Fitting a nanobody to a mixed surface on thymidine kinase

A surface that mixes charged, polar and greasy groups poses a chemical problem: a binder has to cover the greasy parts without stranding the rest away from water. This site on thymidine kinase from Stutzerimonas stutzeri is such a surface, spread over helix, strand and loop. Every structure and outcome here is a prediction, and none has been confirmed by experiment.

Target: MKLEIIRGPAMSGKTTKLQEILRNAGDKGASIMAGVWSPGSLARSVERIASGSLVTTITIDDCSASQLKMLEKVCKASRWPGVTIYAVEAA

Starting nanobody: QVQLVESGGGLVQPGGRLRLSCAASGFTLSIGIVQWYRQSPGTERELVAAISKSGRRTDYGDSVKGRFTISRDNAKTTVYLEMNSLKPEDTATYYCSALGPYPDYWGRGTQVTVSS

Predicted structure:
């Protein structure tokens, strides 16, 4: 998987950009709300979505630093190269 | 609270047919990607079928391809698994799972038994 991190201060339009990406992906998109998950459980959920062969785009809003670090680790493994994760860093 | 409820399991003879339902309750948002899994005692869960948000794209495990059909009715927030030409090897507990904004949407399962 590829990881694209969207950084910036609060109200810089990060969530709006993420929603546009999800809209453009249409039926091939999936979204995750980061705030309810540990870094490990978030990574497992992302892998399960990516492994299902129906998704090219995963959006994740409000990621913590530890969640982003775990996502970087999972994406370094180079599994599912057709899947891109777009992650917004929490302000 | 999101809840998924499987139904439609039962006892059926080899060559028989069953239709499973996976109904979502407790929220008004459309559920995302839905997967059917099955598990027999002493085995790991096996992906059976998957369906996209729109219902236009599907995927199947090799052992069920051509015999099972996954579909969805988004107005009813329900996903179906139509199982044809059932074999004893299809005997398992069948689970649905929704892969949306909140990844732990699992049902309790429904038992399918194929035996003469």
């Amino acid at each position: 998987m590829k990881l694209e991190i969207i950084r910036g201060p609060a109200m810089s339009g990060k969530t709006t950009k993420l929603q546009e990406i999800l809209r453009n992906a249409g039926d091939k998109g999936a979204s995750i709300m980061a705030g309810v998950w540990s870094p490990g459980s978030l990574a497992r959920s992302v892998e399960r979505i990516a492994s299902g062969s129906l998704v090219t785009t995963i959006t994740i809003d409000d990621c913590s630093a530890s969640q982003l670090k775990m996502l970087e680790k999972v994406c370094k493994a180079s599994r599912w190269p057709g899947v891109t994760i777009y992650a917004v860093e929490a302000a | 609270q999101v809840q998924l409820v499987e139904s439609g399991g039962g006892l059926v003879q080899p060559g028989g047919r069953l239709r499973l339902s996976c109904a979502a309750s407790g929220f008004t948002l459309s559920i995302g990607i839905v997967q059917w899994y099955r598990q027999s005692p002493g085995t790991e869960r096996e992906l059976v079928a998957a369906i996209s948000k729109s219902g236009r794209r599907t995927d199947y495990g090799d052992s069920v391809k051509g015999r099972f059909t996954i579909s969805r009715d988004n107005a009813k927030t329900t996903v179906y698994l139509e199982m044809n030409s059932l074999k004893p090897e299809d005997t398992a507990t069948y689970y649905c799972s929704a892969l949306g904004p909140y990844p732990d949407y699992w049902g309790r399962g429904t038992q399918v038994t194929v035996s003469s």

Residues are numbered sequentially along each chain, not by an antibody scheme. Swaps are always in the binder, and each trial is compared with the running best, initially the starting nanobody.

1. Q: What does T58V do in CDR2? A: The calculation is indifferent, so the start remains the running best. Threonine and valine both just graze target L54, which suggests the hydroxyl matters little here.

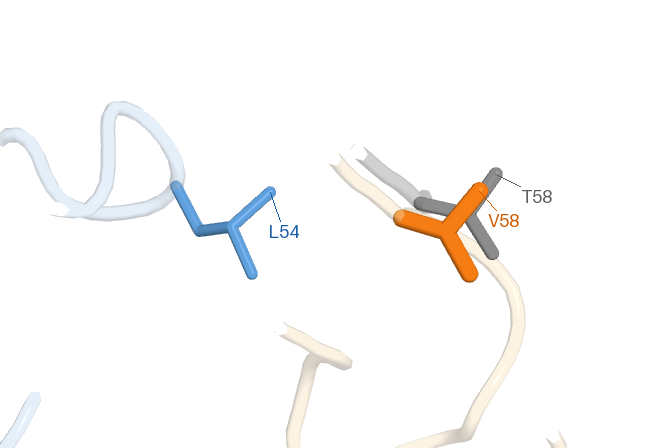
T58V near target L54, with the old side chain gray, the new one orange and target residues blue. Throughout, dashed lines are the polar contacts of just the one model drawn; the text goes by what most predictions agree on, which may be fewer bonds.

2. Q: How does S54H, also in CDR2, fare? A: It comes out about even and is not kept. Histidine retains the backbone hydrogen bond to target D27 and replaces serine's other bond to it with packing. Binder R56 gains a backbone bond to the same aspartate, perhaps compensating.

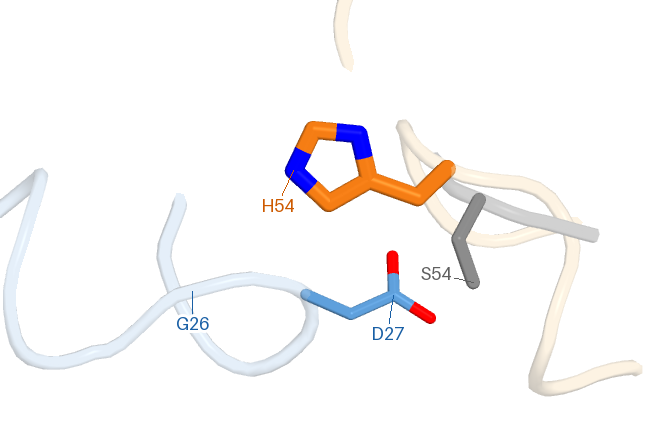
S54H beside target G26 and D27.

3. Q: What about A50V+S54Q+L99E, spanning CDR2 and CDR3? A: The calculation strongly disfavors it and finds no reliable binding arrangement. Binder L99 lay against target I49, a greasy neighbor ill suited to glutamate, but any of the three swaps could be responsible.

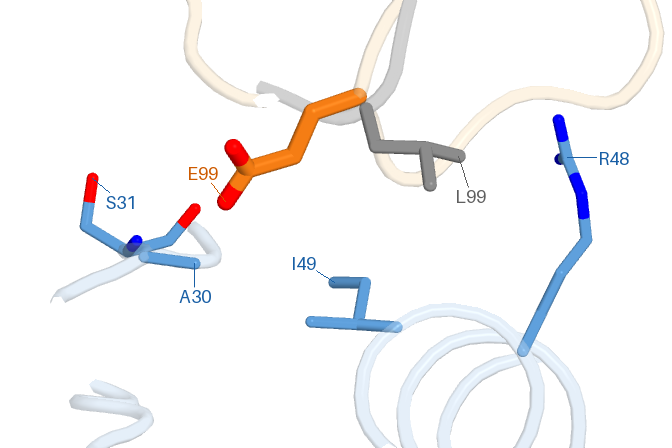
L99E overlaid on the earlier design's pose, near target S31, R48 and I49.

4. Q: What happens with P103R in CDR3? A: It is favored and becomes the running best. Proline packed against target W37, which arginine only brushes, so the local contact does not explain the gain. Elsewhere, binder I33 and D59 now rest on target L54, and binder Y37 on target R48. Removing the rigid proline may let the nanobody settle differently.

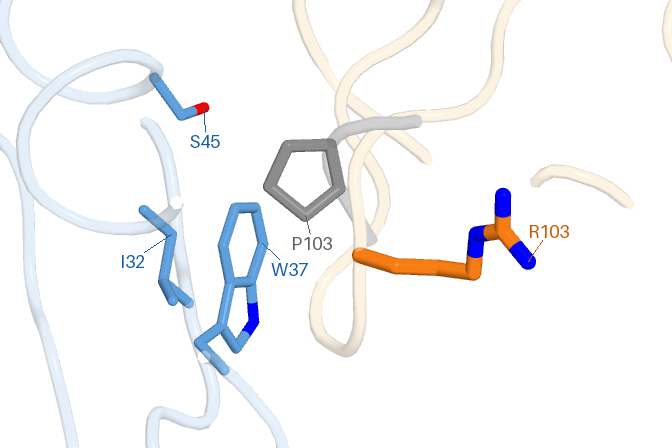
P103R with target I32, W37 and S45.

5. Q: How does A50L+D104E, in CDR2 and CDR3, compare? A: This pair is heavily disfavored. Leucine presses on target G52 and L54, where alanine only skimmed the latter. Glutamate preserves the salt bridge to target R48 but loses aspartate's contacts with target W37 and S45. Binder K53 also loosens its hold on target G26 and D27, so the larger leucine may be displacing CDR2.

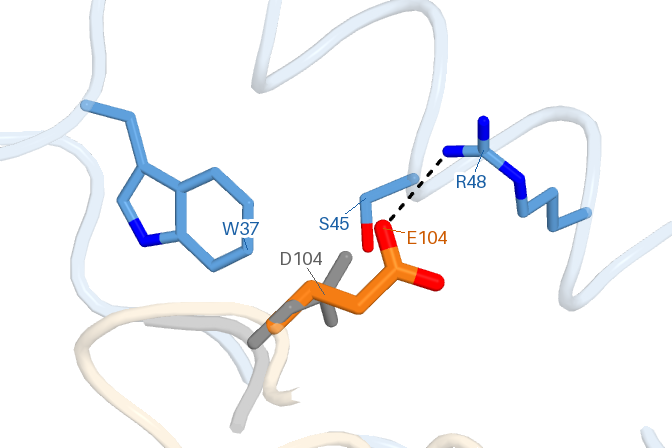
D104E facing target W37, S45 and R48.

6. Q: And D104E alongside swaps in CDR1, as T28P+G32Y+D104E? A: The calculation strongly favors it, and all three swaps join the running best. Binder E104 keeps aspartate's salt bridge to target R48, hydrogen bond to target S45 and packing on target W37, while its longer chain also lies against that serine and arginine. Neither CDR1 position touches the target steadily, though both could shape their loop. Credit cannot be divided, but this result casts suspicion on A50L in trial 5.

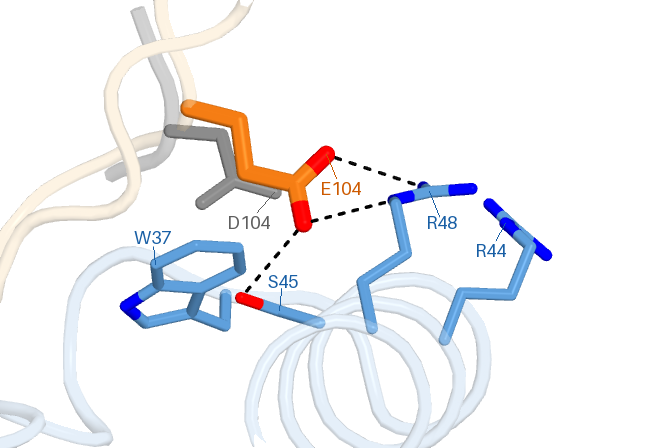
D104E among target W37, R44, S45 and R48.

7. Q: What follows from S52N+L99G, in CDR2 and CDR3? A: The pair is disfavored by a wide margin. Asparagine loses serine's hydrogen bond to target D27, and glycine gives up leucine's packing on target R48 and I49. Binder K53 sheds bonds too, and a new salt bridge from binder R56 to target D27 evidently cannot make up the difference.

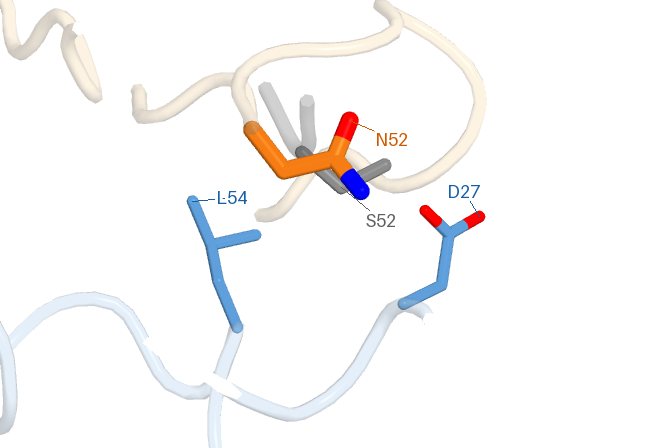
S52N near target D27 and L54.

8. Q: Where does I51A+L99F+P101R, in the same two loops, land? A: The calculation disfavors it. Phenylalanine covers target R48 and I49 as leucine did. Arginine retains proline's backbone bonds and adds packing on target S31 and M33, while position 51 still grazes target L54. Binder E104 stops packing on target R48, but the contacts identify no clear culprit.

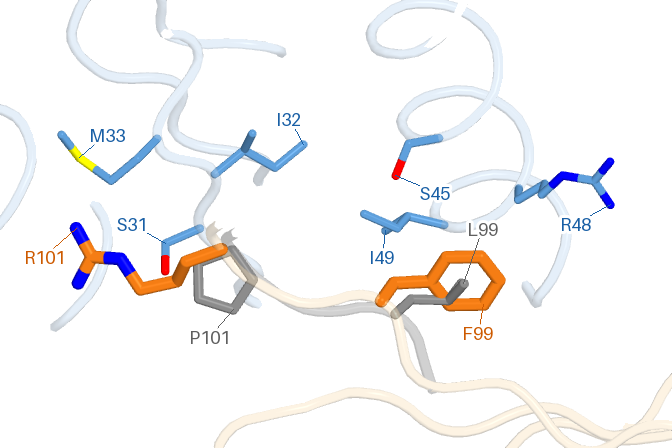
P101R and L99F with target S31, M33, R48 and I49.

9. Q: What is the effect of I51M+S52R in CDR2? A: It is strongly disfavored, with no dependable model of the complex. Arginine might seem a natural partner for target D27, but it replaces a small serine already bonded there and may lack room. The methionine could also contribute.

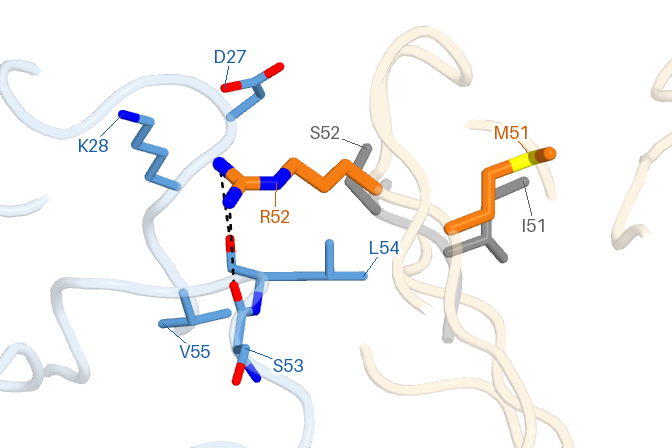
S52R and I51M near target D27, K28 and L54.

10. Q: How does A50S+P101E, in CDR2 and CDR3, do? A: The calculation sees little difference, and the running best stands. Serine sits against target G52 and L54 as alanine does. Glutamate keeps the backbone pairing with target M33 and trades a bond to target W37 for bonds to target S31. Main-chain pairing can survive a change of side chain, which may explain the tolerance.

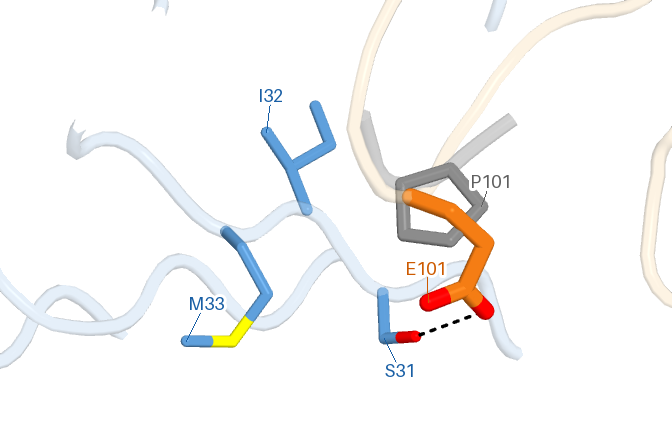
P101E alongside target S31, I32 and M33.

11. Q: What if glutamine enters both loops, in R57Q+E104Q? A: The result is sharply disfavored, and no convincing placement emerges. Binder R57 had packed on target K28 and L54 and bonded to the latter's backbone, while binder E104 supplied the salt bridge to target R48. Disturbing both regions together may be too much.

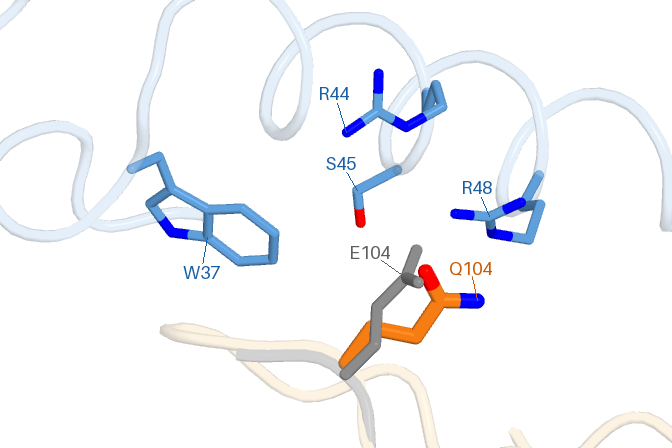
E104Q overlaid on the earlier design's pose, with target W37, R44, S45 and R48.

12. Q: What comes of R57D+P101K, in CDR2 and CDR3? A: It is disfavored by the calculation. Aspartate forms a salt bridge with target K28, but sits near the like charge of target D27 and loses arginine's hold on target L54. Lysine makes the same bonds that glutamate made in trial 10, so position 57 is the likelier cause.

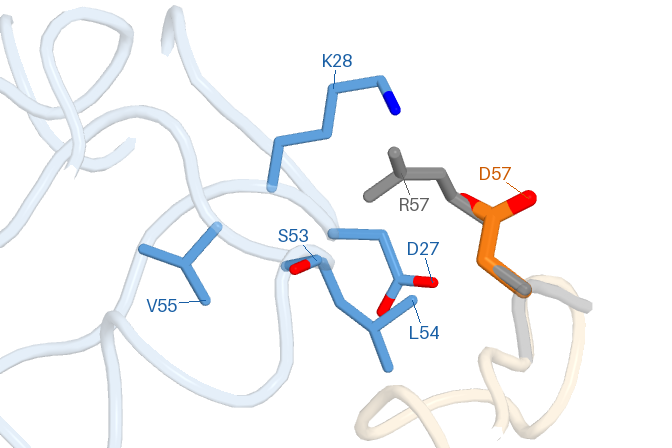
R57D near target D27, K28 and L54.

13. Q: How about K53Q+G100H, again one swap in each loop? A: The calculation disfavors this heavily. Lysine packed on target D27 and made hydrogen bonds with it and the target G29 backbone, whereas glutamine hardly reaches either. Histidine only brushes target W37. Binder R57 and L99 also lose packing, suggesting a broader loosening that cannot be pinned on one swap.

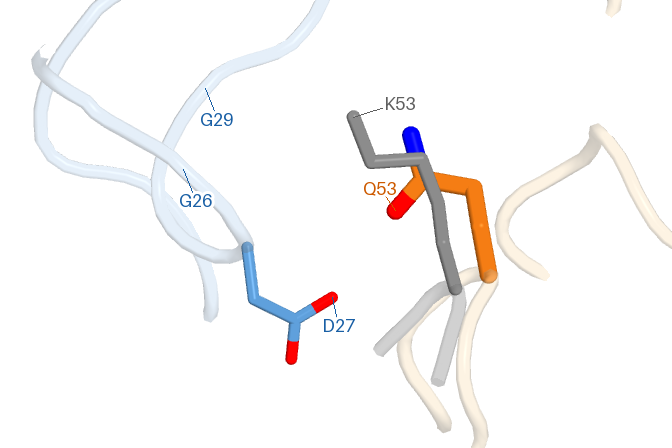
K53Q beside target G26, D27 and G29.

14. Q: What does G100R+E104Q do within CDR3? A: It is disfavored. Arginine, like glycine, scarcely meets target S31 and W37. Glutamine hydrogen-bonds to target S45 and R48 but lacks glutamate's salt bridge and packing. A neutral amide seems an incomplete substitute for the acid, although G100R may share the cost.

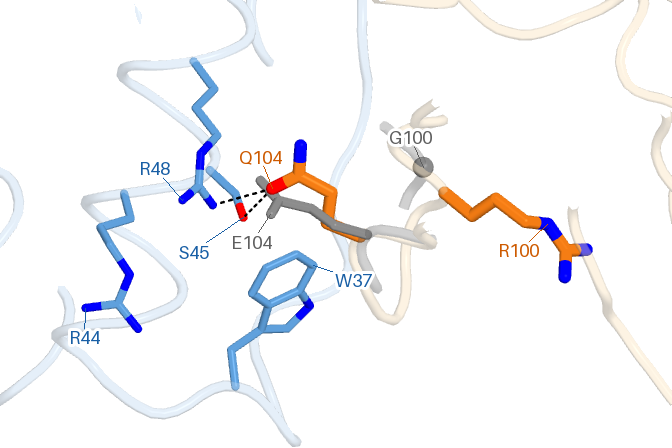
E104Q and G100R with target W37, R44, S45 and R48.

15. Q: How does K53L+R57T fare in CDR2? A: The calculation disfavors the pair. Leucine loses lysine's hydrogen bonds to target D27 and G29. Threonine finds a bond to target D27 and still packs on target L54, but gives up target K28 and the bond to the target backbone. Long, basic side chains appear to suit this region better.

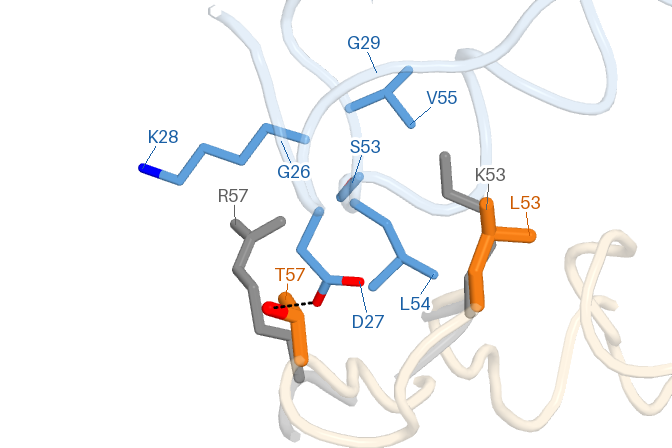
R57T and K53L with target D27, K28, G29 and L54.

16. Q: What about I51L alone, in CDR2? A: The swap is disfavored. Both isomers only graze target L54, and binder S54 and D59 even gain packing, so the contacts offer no explanation. Isoleucine's branching may support the loop from within the nanobody.

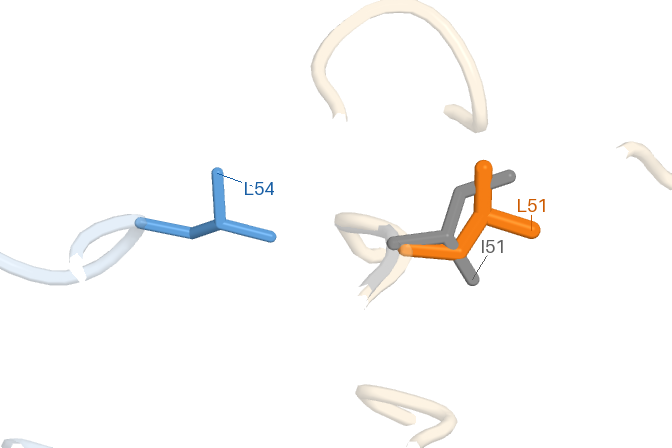
I51L near target L54.

17. Q: What happens when CDR2 takes S52R+S54Y? A: The calculation strongly disfavors it and cannot place the nanobody with confidence. Both serines had hydrogen-bonded to target D27. Since position 54 accepted histidine in trial 2, and S52R also appeared in trial 9, crowding at position 52 is a plausible cause.

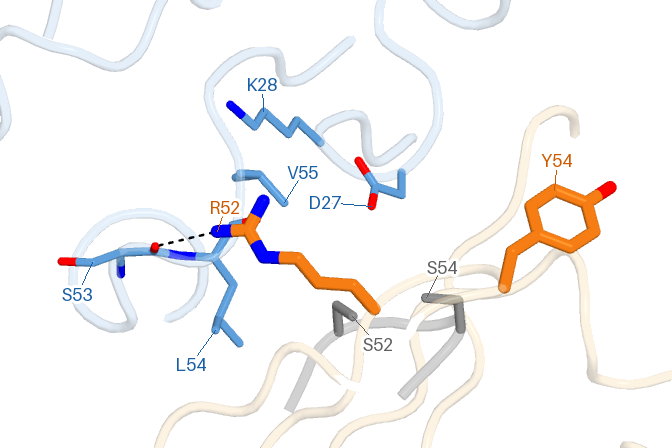
S52R and S54Y near target D27, K28 and L54.

18. Q: And Q35W+S52Y+P101I, with a swap in every CDR? A: This set is heavily disfavored and yields no trustworthy complex. Bulky rings replace binder Q35, which bonded to the backbone of target R48, and binder S52, which bonded to target D27. Position 101 has kept its backbone pairing with other side chains, so the rings are more suspect.

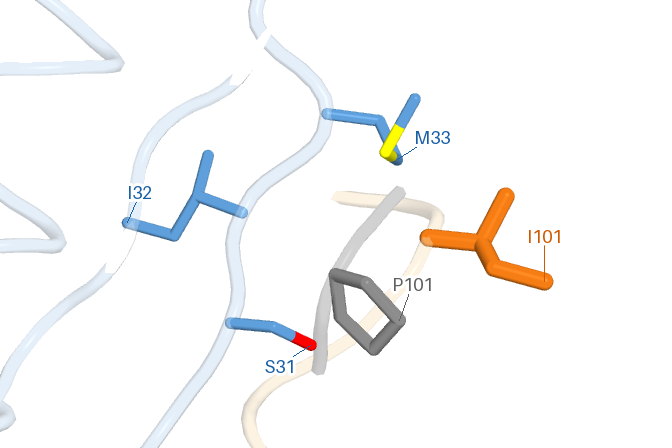
P101I overlaid on the earlier design's pose, beside target S31, I32 and M33.

19. Q: What does I31E+L99Y bring to CDR1 and CDR3? A: The calculation favors it, and both swaps enter the running best. Position 31 has no lasting target contact before or after. Tyrosine packs on target R48 and I49 as leucine did, perhaps offering a broader face with a polar tip suited to arginine. The contacts do not show which swap helps.

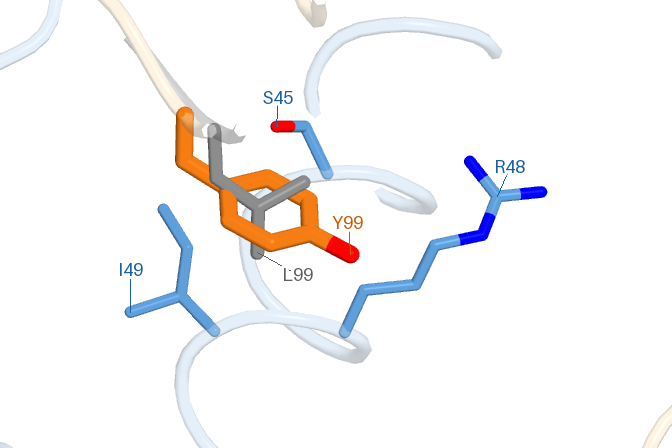
L99Y with target S45, R48 and I49.

The design from trial 19 is the overall best, carrying T28P+I31E+G32Y+L99Y+P103R+D104E. It is strongly favored over the start, and its interface is predicted with confidence.

Final nanobody: QVQLVESGGGLVQPGGRLRLSCAASGFPLSEYIVQWYRQSPGTERELVAAISKSGRRTDYGDSVKGRFTISRDNAKTTVYLEMNSLKPEDTATYYCSAYGPYREYWGRGTQVTVSS

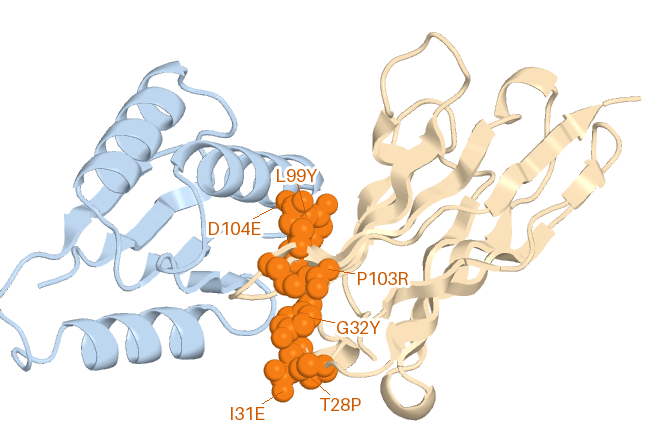
The whole final complex, target pale blue and binder pale orange, with side chains that differ from the start as orange spheres.

What does this target want? Around target R48, the predictions favor an acid at binder 104, which also reaches target S45 and W37, and a sizable packing residue at binder 99, leucine or tyrosine, covering target I49 as well. Binder Q35 and W106 complete the hold on that arginine. Along target M33, binder 101 supplies backbone pairing, with some freedom of side chain, and binder Y102 adds packing. At binder 103, arginine is favored over proline.

Around target D27 and L54, the predictions favor keeping CDR2 as it began: a small residue at 50, isoleucine at 51, serine at 52, and the long, basic K53 and R57, with serine or histidine acceptable at 54. They argue against bulk at binder 35, 50 or 52, glycine or an acid at 99, an acid at 57, and a neutral amide at 104. Most of these cautions are inferences from swaps made together.